# Minibinder design against Bacillus SecB

The target was the protein-export chaperone SecB from Bacillus.

Target sequence: MDETKYNDFIKKINLEKIELNSLMCNKNTSFNRSRELDIALEHDIKSIQKDGVELRVQIGFEVVAGESVGNEESIEDFQDESLLFRINFTLDLIYALKVDEEIDFLLGLDKEIKHFADNNVPVNAWPYAREMISSTTTRMGLPPLVIPPFIIGKF

Starting binder sequence: HSNGRRYKLFFEEVEGPQGLIVFSWVVPADYTDDEVEEVRREVVEALRNRRPDETVEEIIADVNARLLN

All structures and binding outcomes described here were predicted computationally, and none was measured.

1. Changing binder His1 to Ser, Arg5 to His and Tyr7 to Trp left predicted affinity about the same. Position 1 made no lasting contact either way. On the binder's first strand, His5 traded a hydrogen bond to the backbone of target Phe150 for one to His43, while Trp7 kept the tyrosine's contacts and also reached target Trp126. The starting design remained the baseline.

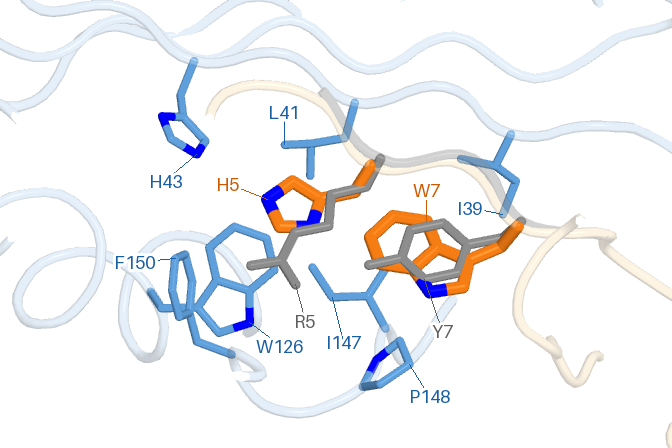
Tyr7 to Trp and Arg5 to His near target Leu41, His43 and Trp126, with old side chains in gray, new ones in orange and target residues in blue. Dashes in these pictures mark polar contacts in a single prediction; the description keeps to bonds found in a majority of the models.

2. With Phe10 to Ile, Phe11 to Ile and Val22 to Ala, the modelled interaction became far weaker. On the first strand, Phe11 had rested against target Arg33, Leu37, Leu84 and Pro143 and formed a backbone hydrogen bond with Arg35. Ile11 only grazed Arg33 and Pro143, Ile10 lost target Glu36, and position 22 stayed marginal. The shorter, branched side chains may have loosened this end of the strand.

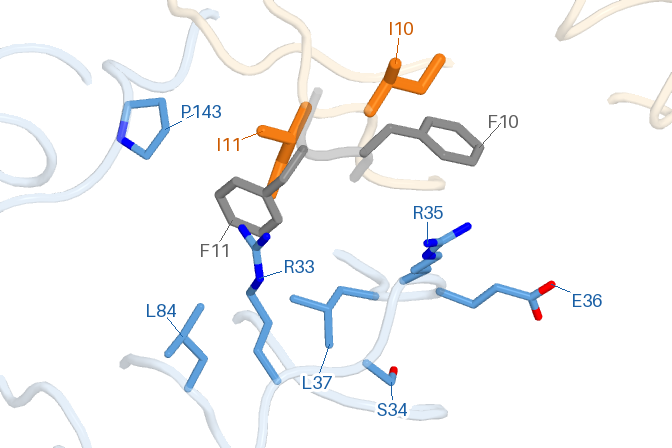
Phe11 to Ile and Phe10 to Ile beside target Arg33, Glu36, Leu37 and Pro143.

3. The combination of Arg5 to Tyr and Leu68 to Phe was predicted to be advantageous and became the baseline. Tyr5 kept the backbone pairing with target Leu41 and the contact with Trp126. It lost target Phe150 but hydrogen-bonded to His43 and lay against Leu41, Ile151, Gly153 and Lys154. On the binder's second helix, Phe68 gave up a backbone bond to target Gly153 and extended its packing from Pro148 to Pro149 and Ile152. Either ring may have helped hold the target's largely nonpolar C-terminal tail.

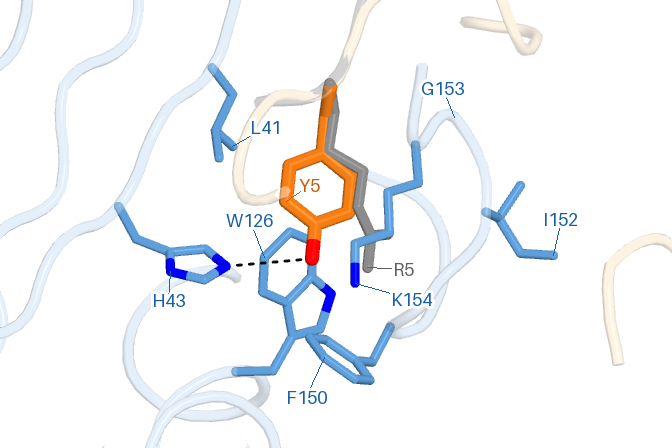
Arg5 to Tyr among target Leu41, His43, Trp126 and Lys154.

4. Predicted affinity was higher with Phe10 to Tyr, Glu57 to Ala and Asn64 to Tyr, and all three joined the baseline. On the second helix, Tyr64 replaced a hydrogen bond to the backbone of target Val146 with packing along Val146, Ile147 and Pro148, a nonpolar stretch plausibly suited to a ring. Ala57 stayed on target Pro144 but lost the glutamate's bond to Ser134. Tyr10 still met target Glu36, and binder Lys8 gained salt bridges to target Glu36 and Asp38. No single change could be credited.

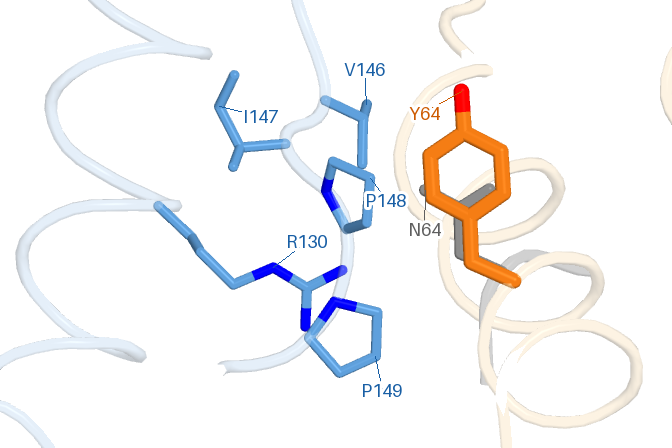
Asn64 to Tyr alongside target Val146, Ile147 and Pro148.

5. The mutant carrying Tyr5 to Phe and Tyr10 to Ile ranked worse than this baseline. Lacking the hydroxyl, Phe5 made no hydrogen bond to target His43, and it left the tail while keeping Leu41 and Trp126. Ile10 no longer lay against target Glu36. Binder Ser2, Gly4 and Arg6 also lost hydrogen bonds to the tail, so a looser hold there may have contributed.

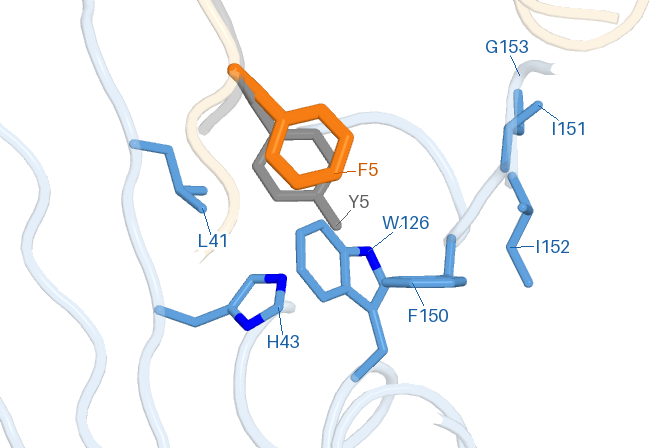
Tyr5 to Phe near target Leu41, His43, Trp126 and Ile151.

6. Together, Ser2 to Asn, Tyr7 to Trp and Leu9 to Met lowered predicted affinity. Trp7 gained target Leu41 and Trp126 but lost Ile152 and Gly153, including the tyrosine's hydrogen bond to the Ile152 backbone. In the binder's opening loop, Asn2 lacked the bond to target Lys154. Met9 kept the leucine's contacts and added target Leu145. The extra packing apparently did not make up for releasing the tail.

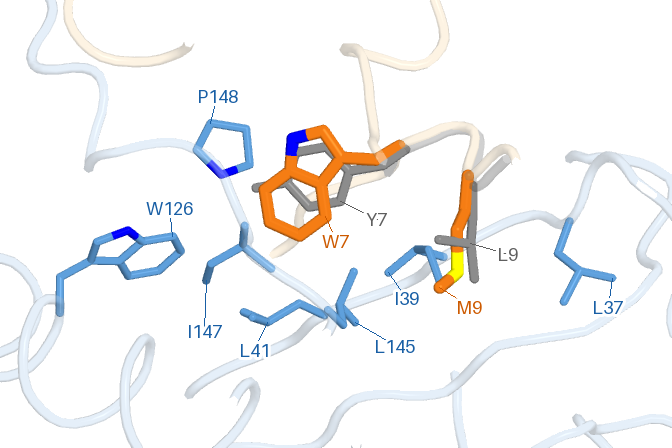
Tyr7 to Trp and Leu9 to Met with target Leu37, Ile39, Trp126 and Leu145.

7. Combining Phe11 to Tyr, Phe23 to Trp and Pro28 to Tyr was predicted to be very damaging. Tyr11 retained the old contacts and added target Leu84, and position 23 still only brushed target Pro143. On the binder's second strand, Pro28 had met target Ile152 and Gly153, whereas Tyr28 met Pro148, Ile151 and Lys154. Binder Ser2 and Gly4 lost their bonds to the tail, suggesting that the larger residue at 28 displaced it, although Trp23 may also have carried a cost.

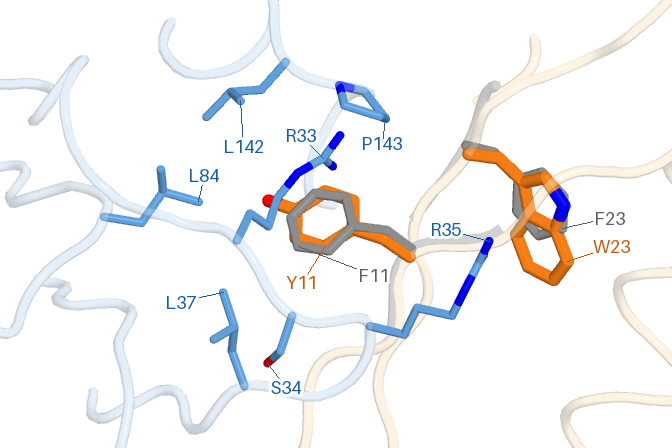
Phe11 to Tyr and Phe23 to Trp near target Arg33, Leu37, Leu84 and Pro143.

8. The modelled interaction weakened with Tyr5 to Pro, Tyr7 to Trp and Ser24 to Ala. Pro5 kept a backbone bond to target Leu41 but lost His43 and Trp126, and binder Asn3 also lost contacts with His43. Trp7 again lacked the bond to target Ile152, and Ala24 lost the serine's bond to target Pro144. Proline has no backbone NH and generally suits strands poorly, which may have added to these losses.

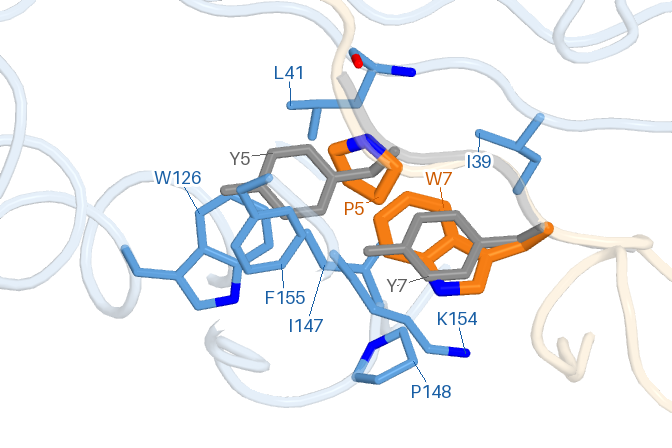
Tyr7 to Trp and Tyr5 to Pro beside target Ile39, Leu41, Trp126 and Phe155.

9. Phe11 to Tyr with Ser24 to Ile was predicted to be tolerated, leaving the baseline in place. Tyr11 hydrogen-bonded to target Arg33 but lost Leu37, Pro143 and the backbone bond to Arg35. On the second strand, Ile24 exchanged a hydrogen bond for nonpolar contact with target Pro143, Pro144 and Leu145. Gains and losses may have cancelled.

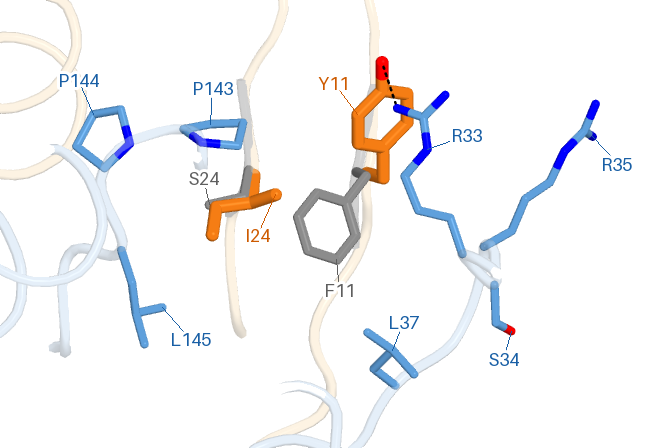
Phe11 to Tyr and Ser24 to Ile with target Arg33, Pro143, Pro144 and Leu145.

10. Pairing Phe11 to Tyr with Ile59 to Val made little difference to predicted affinity, and neither was kept. Here Tyr11 preserved the backbone bond to target Arg35 and sat against Arg33, Leu84 and Pro143, though not Leu37. Position 59, on the second helix, had no persistent contact before or after. The site around binder position 11 seemed to accept either aromatic ring.

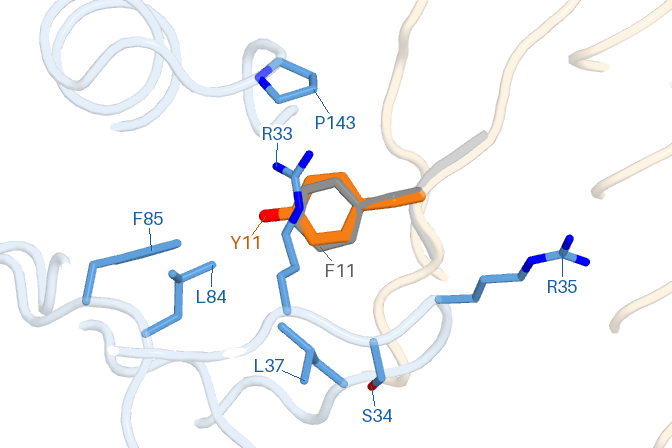
Phe11 to Tyr among target Arg33, Arg35, Leu84 and Pro143.

11. A mutant with Ser2 to Tyr, Val26 to Met and Phe68 to Trp ranked about level with the baseline and did not replace it. On the second strand, Met26 reached beyond target Pro148 to Ile39, Leu145 and Ile147. Trp68 had the same partners as the phenylalanine, and Tyr2 swapped target Lys154 for Glu73 and Phe155. The contacts did not explain why broader packing brought no gain.

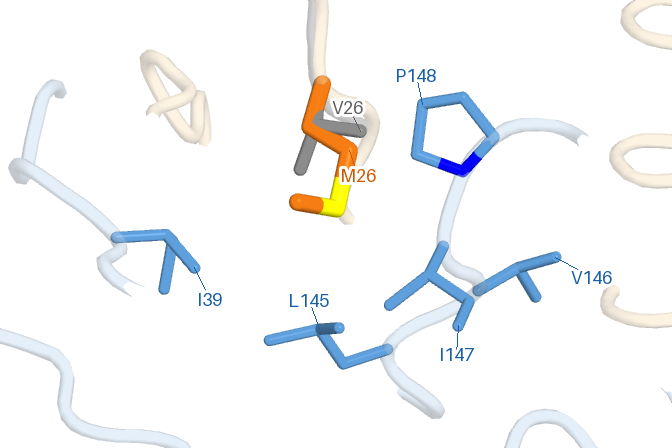
Val26 to Met near target Ile39, Leu145, Ile147 and Pro148.

12. Predicted affinity was far lower after Leu9 to Tyr and Val26 to Trp. The binder could not be placed reliably, so its new contacts were unknown. Leu9 had fitted against target Leu37 and Ile39, and Val26 against target Pro148. Methionine had kept these contacts at each position in separate mutants, so two rigid, bulky rings may have overfilled space that a flexible chain could adapt to.

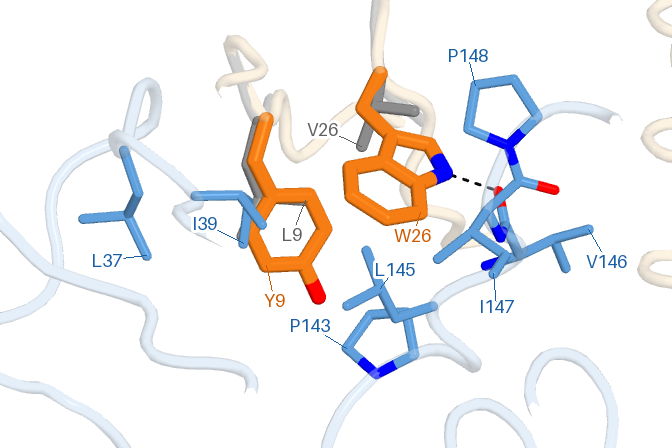
Leu9 to Tyr and Val26 to Trp with target Leu37, Ile39 and Pro148.

13. Introducing Tyr7 to Asp, Lys8 to Asp and Tyr64 to Leu was predicted to be severely damaging, and no dependable binding geometry emerged. The changes removed the rings that had covered target Ile39 and Val146 through Pro148, along with the lysine that had paired with target Glu36 and Asp38. Lost nonpolar packing and repulsion between acidic groups were both plausible causes.

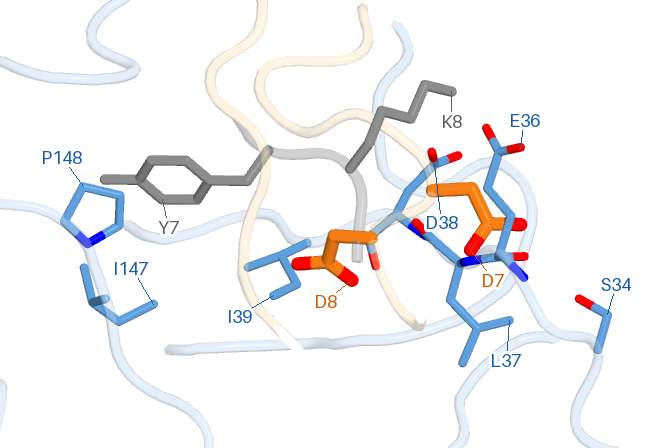
Tyr7 to Asp and Lys8 to Asp, overlaid on the baseline's pose, near target Glu36, Asp38, Ile39 and Ile147.

14. Pro28 to Tyr and Phe68 to Val gave a weaker modelled interaction. Val68 touched target Ile151 and Phe155 in place of Pro148, Pro149 and Ile152, while Tyr28 shifted to target Pro148 and Phe155. Binder Tyr31 picked up the end of the tail as Ser2 and Gly4 lost it. As in mutant 7, the tail appeared to settle in a less favorable position.

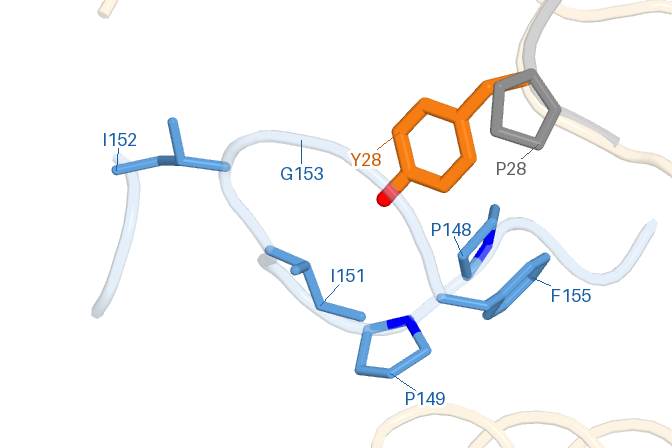
Pro28 to Tyr beside target Pro148, Ile152, Gly153 and Phe155.

15. With Arg6 to Leu, Val22 to Phe and Phe23 to Trp, the design ranked far worse. Leu6 kept the arginine's contacts with target Ala40, Gly153 and Phe155, Phe22 gained packing against target Arg33 and Pro143, and Trp23 remained peripheral. Binder Lys8 lost its salt bridge to target Glu36, and Tyr7 its packing against target Ile152, but these modest differences did not account for so large a drop.

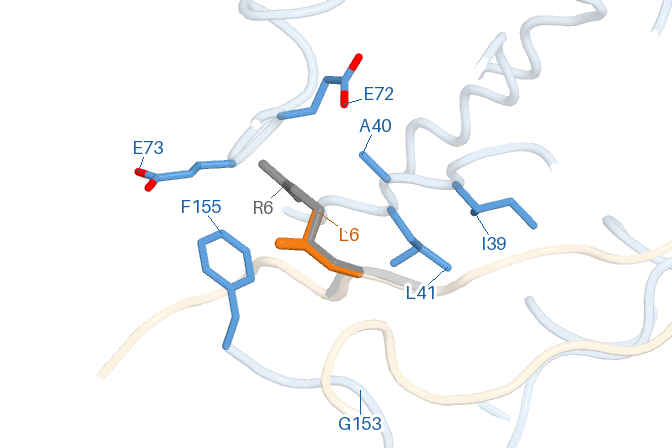
Arg6 to Leu near target Ala40, Glu73, Gly153 and Phe155.

16. Changing Arg6 to Gln, Phe23 to Met and Tyr64 to Trp sharply lowered predicted affinity. Gln6 left target Ala40, Gly153 and Phe155 for Gly70. Trp64 lay on target Pro148 and Pro149, giving up Val146 and Ile147, while Met23 reached target Val146. Binder Ser2 and Gly4 again lost their bonds to the tail, suggesting a wider rearrangement that could not be assigned to one change.

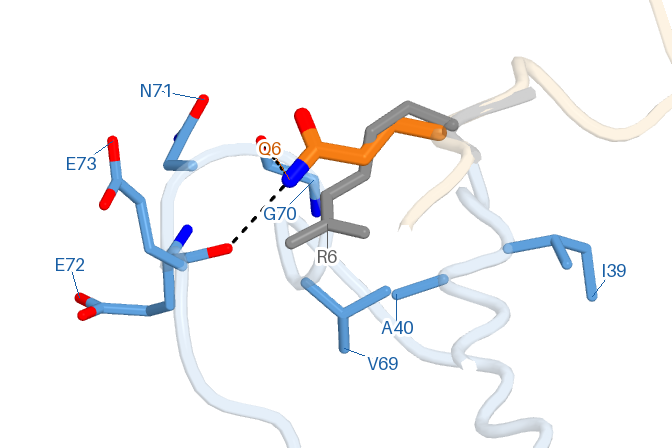
Arg6 to Gln with target Ala40, Val69, Gly70 and Glu73.

17. The modelled interaction was much weaker with Tyr5 to Ile, Tyr7 to Arg and Ile60 to Asn, and the binder's placement was uncertain. The two tyrosines had linked target Ile39, Leu41 and His43 to the tail, and Ile60 on the second helix had covered target Val146. Removing both rings while bringing charged and polar groups to nonpolar surfaces probably undermined the interface.

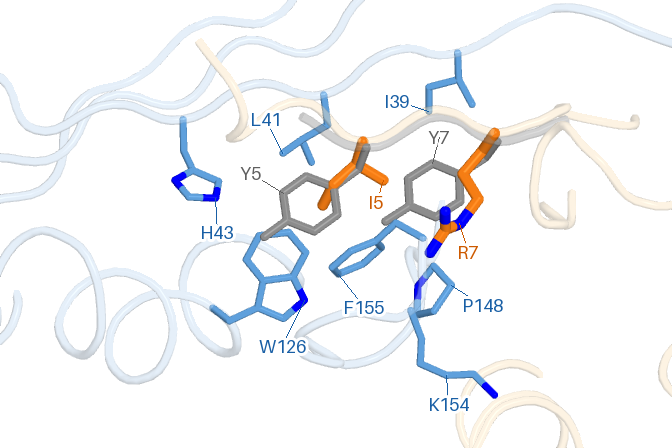
Tyr5 to Ile and Tyr7 to Arg near target Ile39, Leu41, His43 and Trp126.

The best design overall was mutant 4, which ranked far better than the start and had a confidently predicted interface. It carried Arg5 to Tyr, Phe10 to Tyr, Glu57 to Ala, Asn64 to Tyr and Leu68 to Phe.

Final binder sequence: HSNGYRYKLYFEEVEGPQGLIVFSWVVPADYTDDEVEEVRREVVEALRNRRPDETVAEIIADVYARLFN

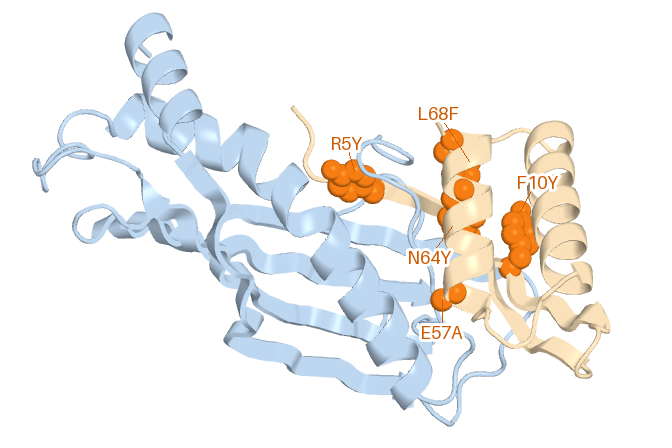
The final complex, with the target in pale blue, the binder in pale orange and side chains that differ from the start as orange spheres.

The predictions favored a binder whose first strand paired, through the backbones of positions 5, 7, 9 and 11, with target Leu41, Ile39, Leu37 and Arg35. Because changes were always made in groups, the side-chain preferences were inferred. They pointed to tyrosines at 5 and 7 for combined packing and hydrogen bonding, lysine at 8 opposite target Glu36 and Asp38, leucine at 9, and phenylalanine or tyrosine at 10 and 11. The target's nonpolar stretch from Val146 to Ile152 was best covered by binder Val26, Pro28 and Ile60, with Tyr64 and an aromatic residue at 68. Binder Ser2, Gly4 and Arg6 held the end of the tail through hydrogen bonds.

The predictions disfavored mutants that put charge at binder position 7, an acid at 8, isoleucine at 10 or 11, or bulky rings at both 9 and 26. Every mutant that replaced Pro28 or Phe23 also ranked worse, even though Phe23 scarcely met the target. Added contacts alone did not ensure higher predicted affinity, particularly when the target's tail came away from the binder's first strand.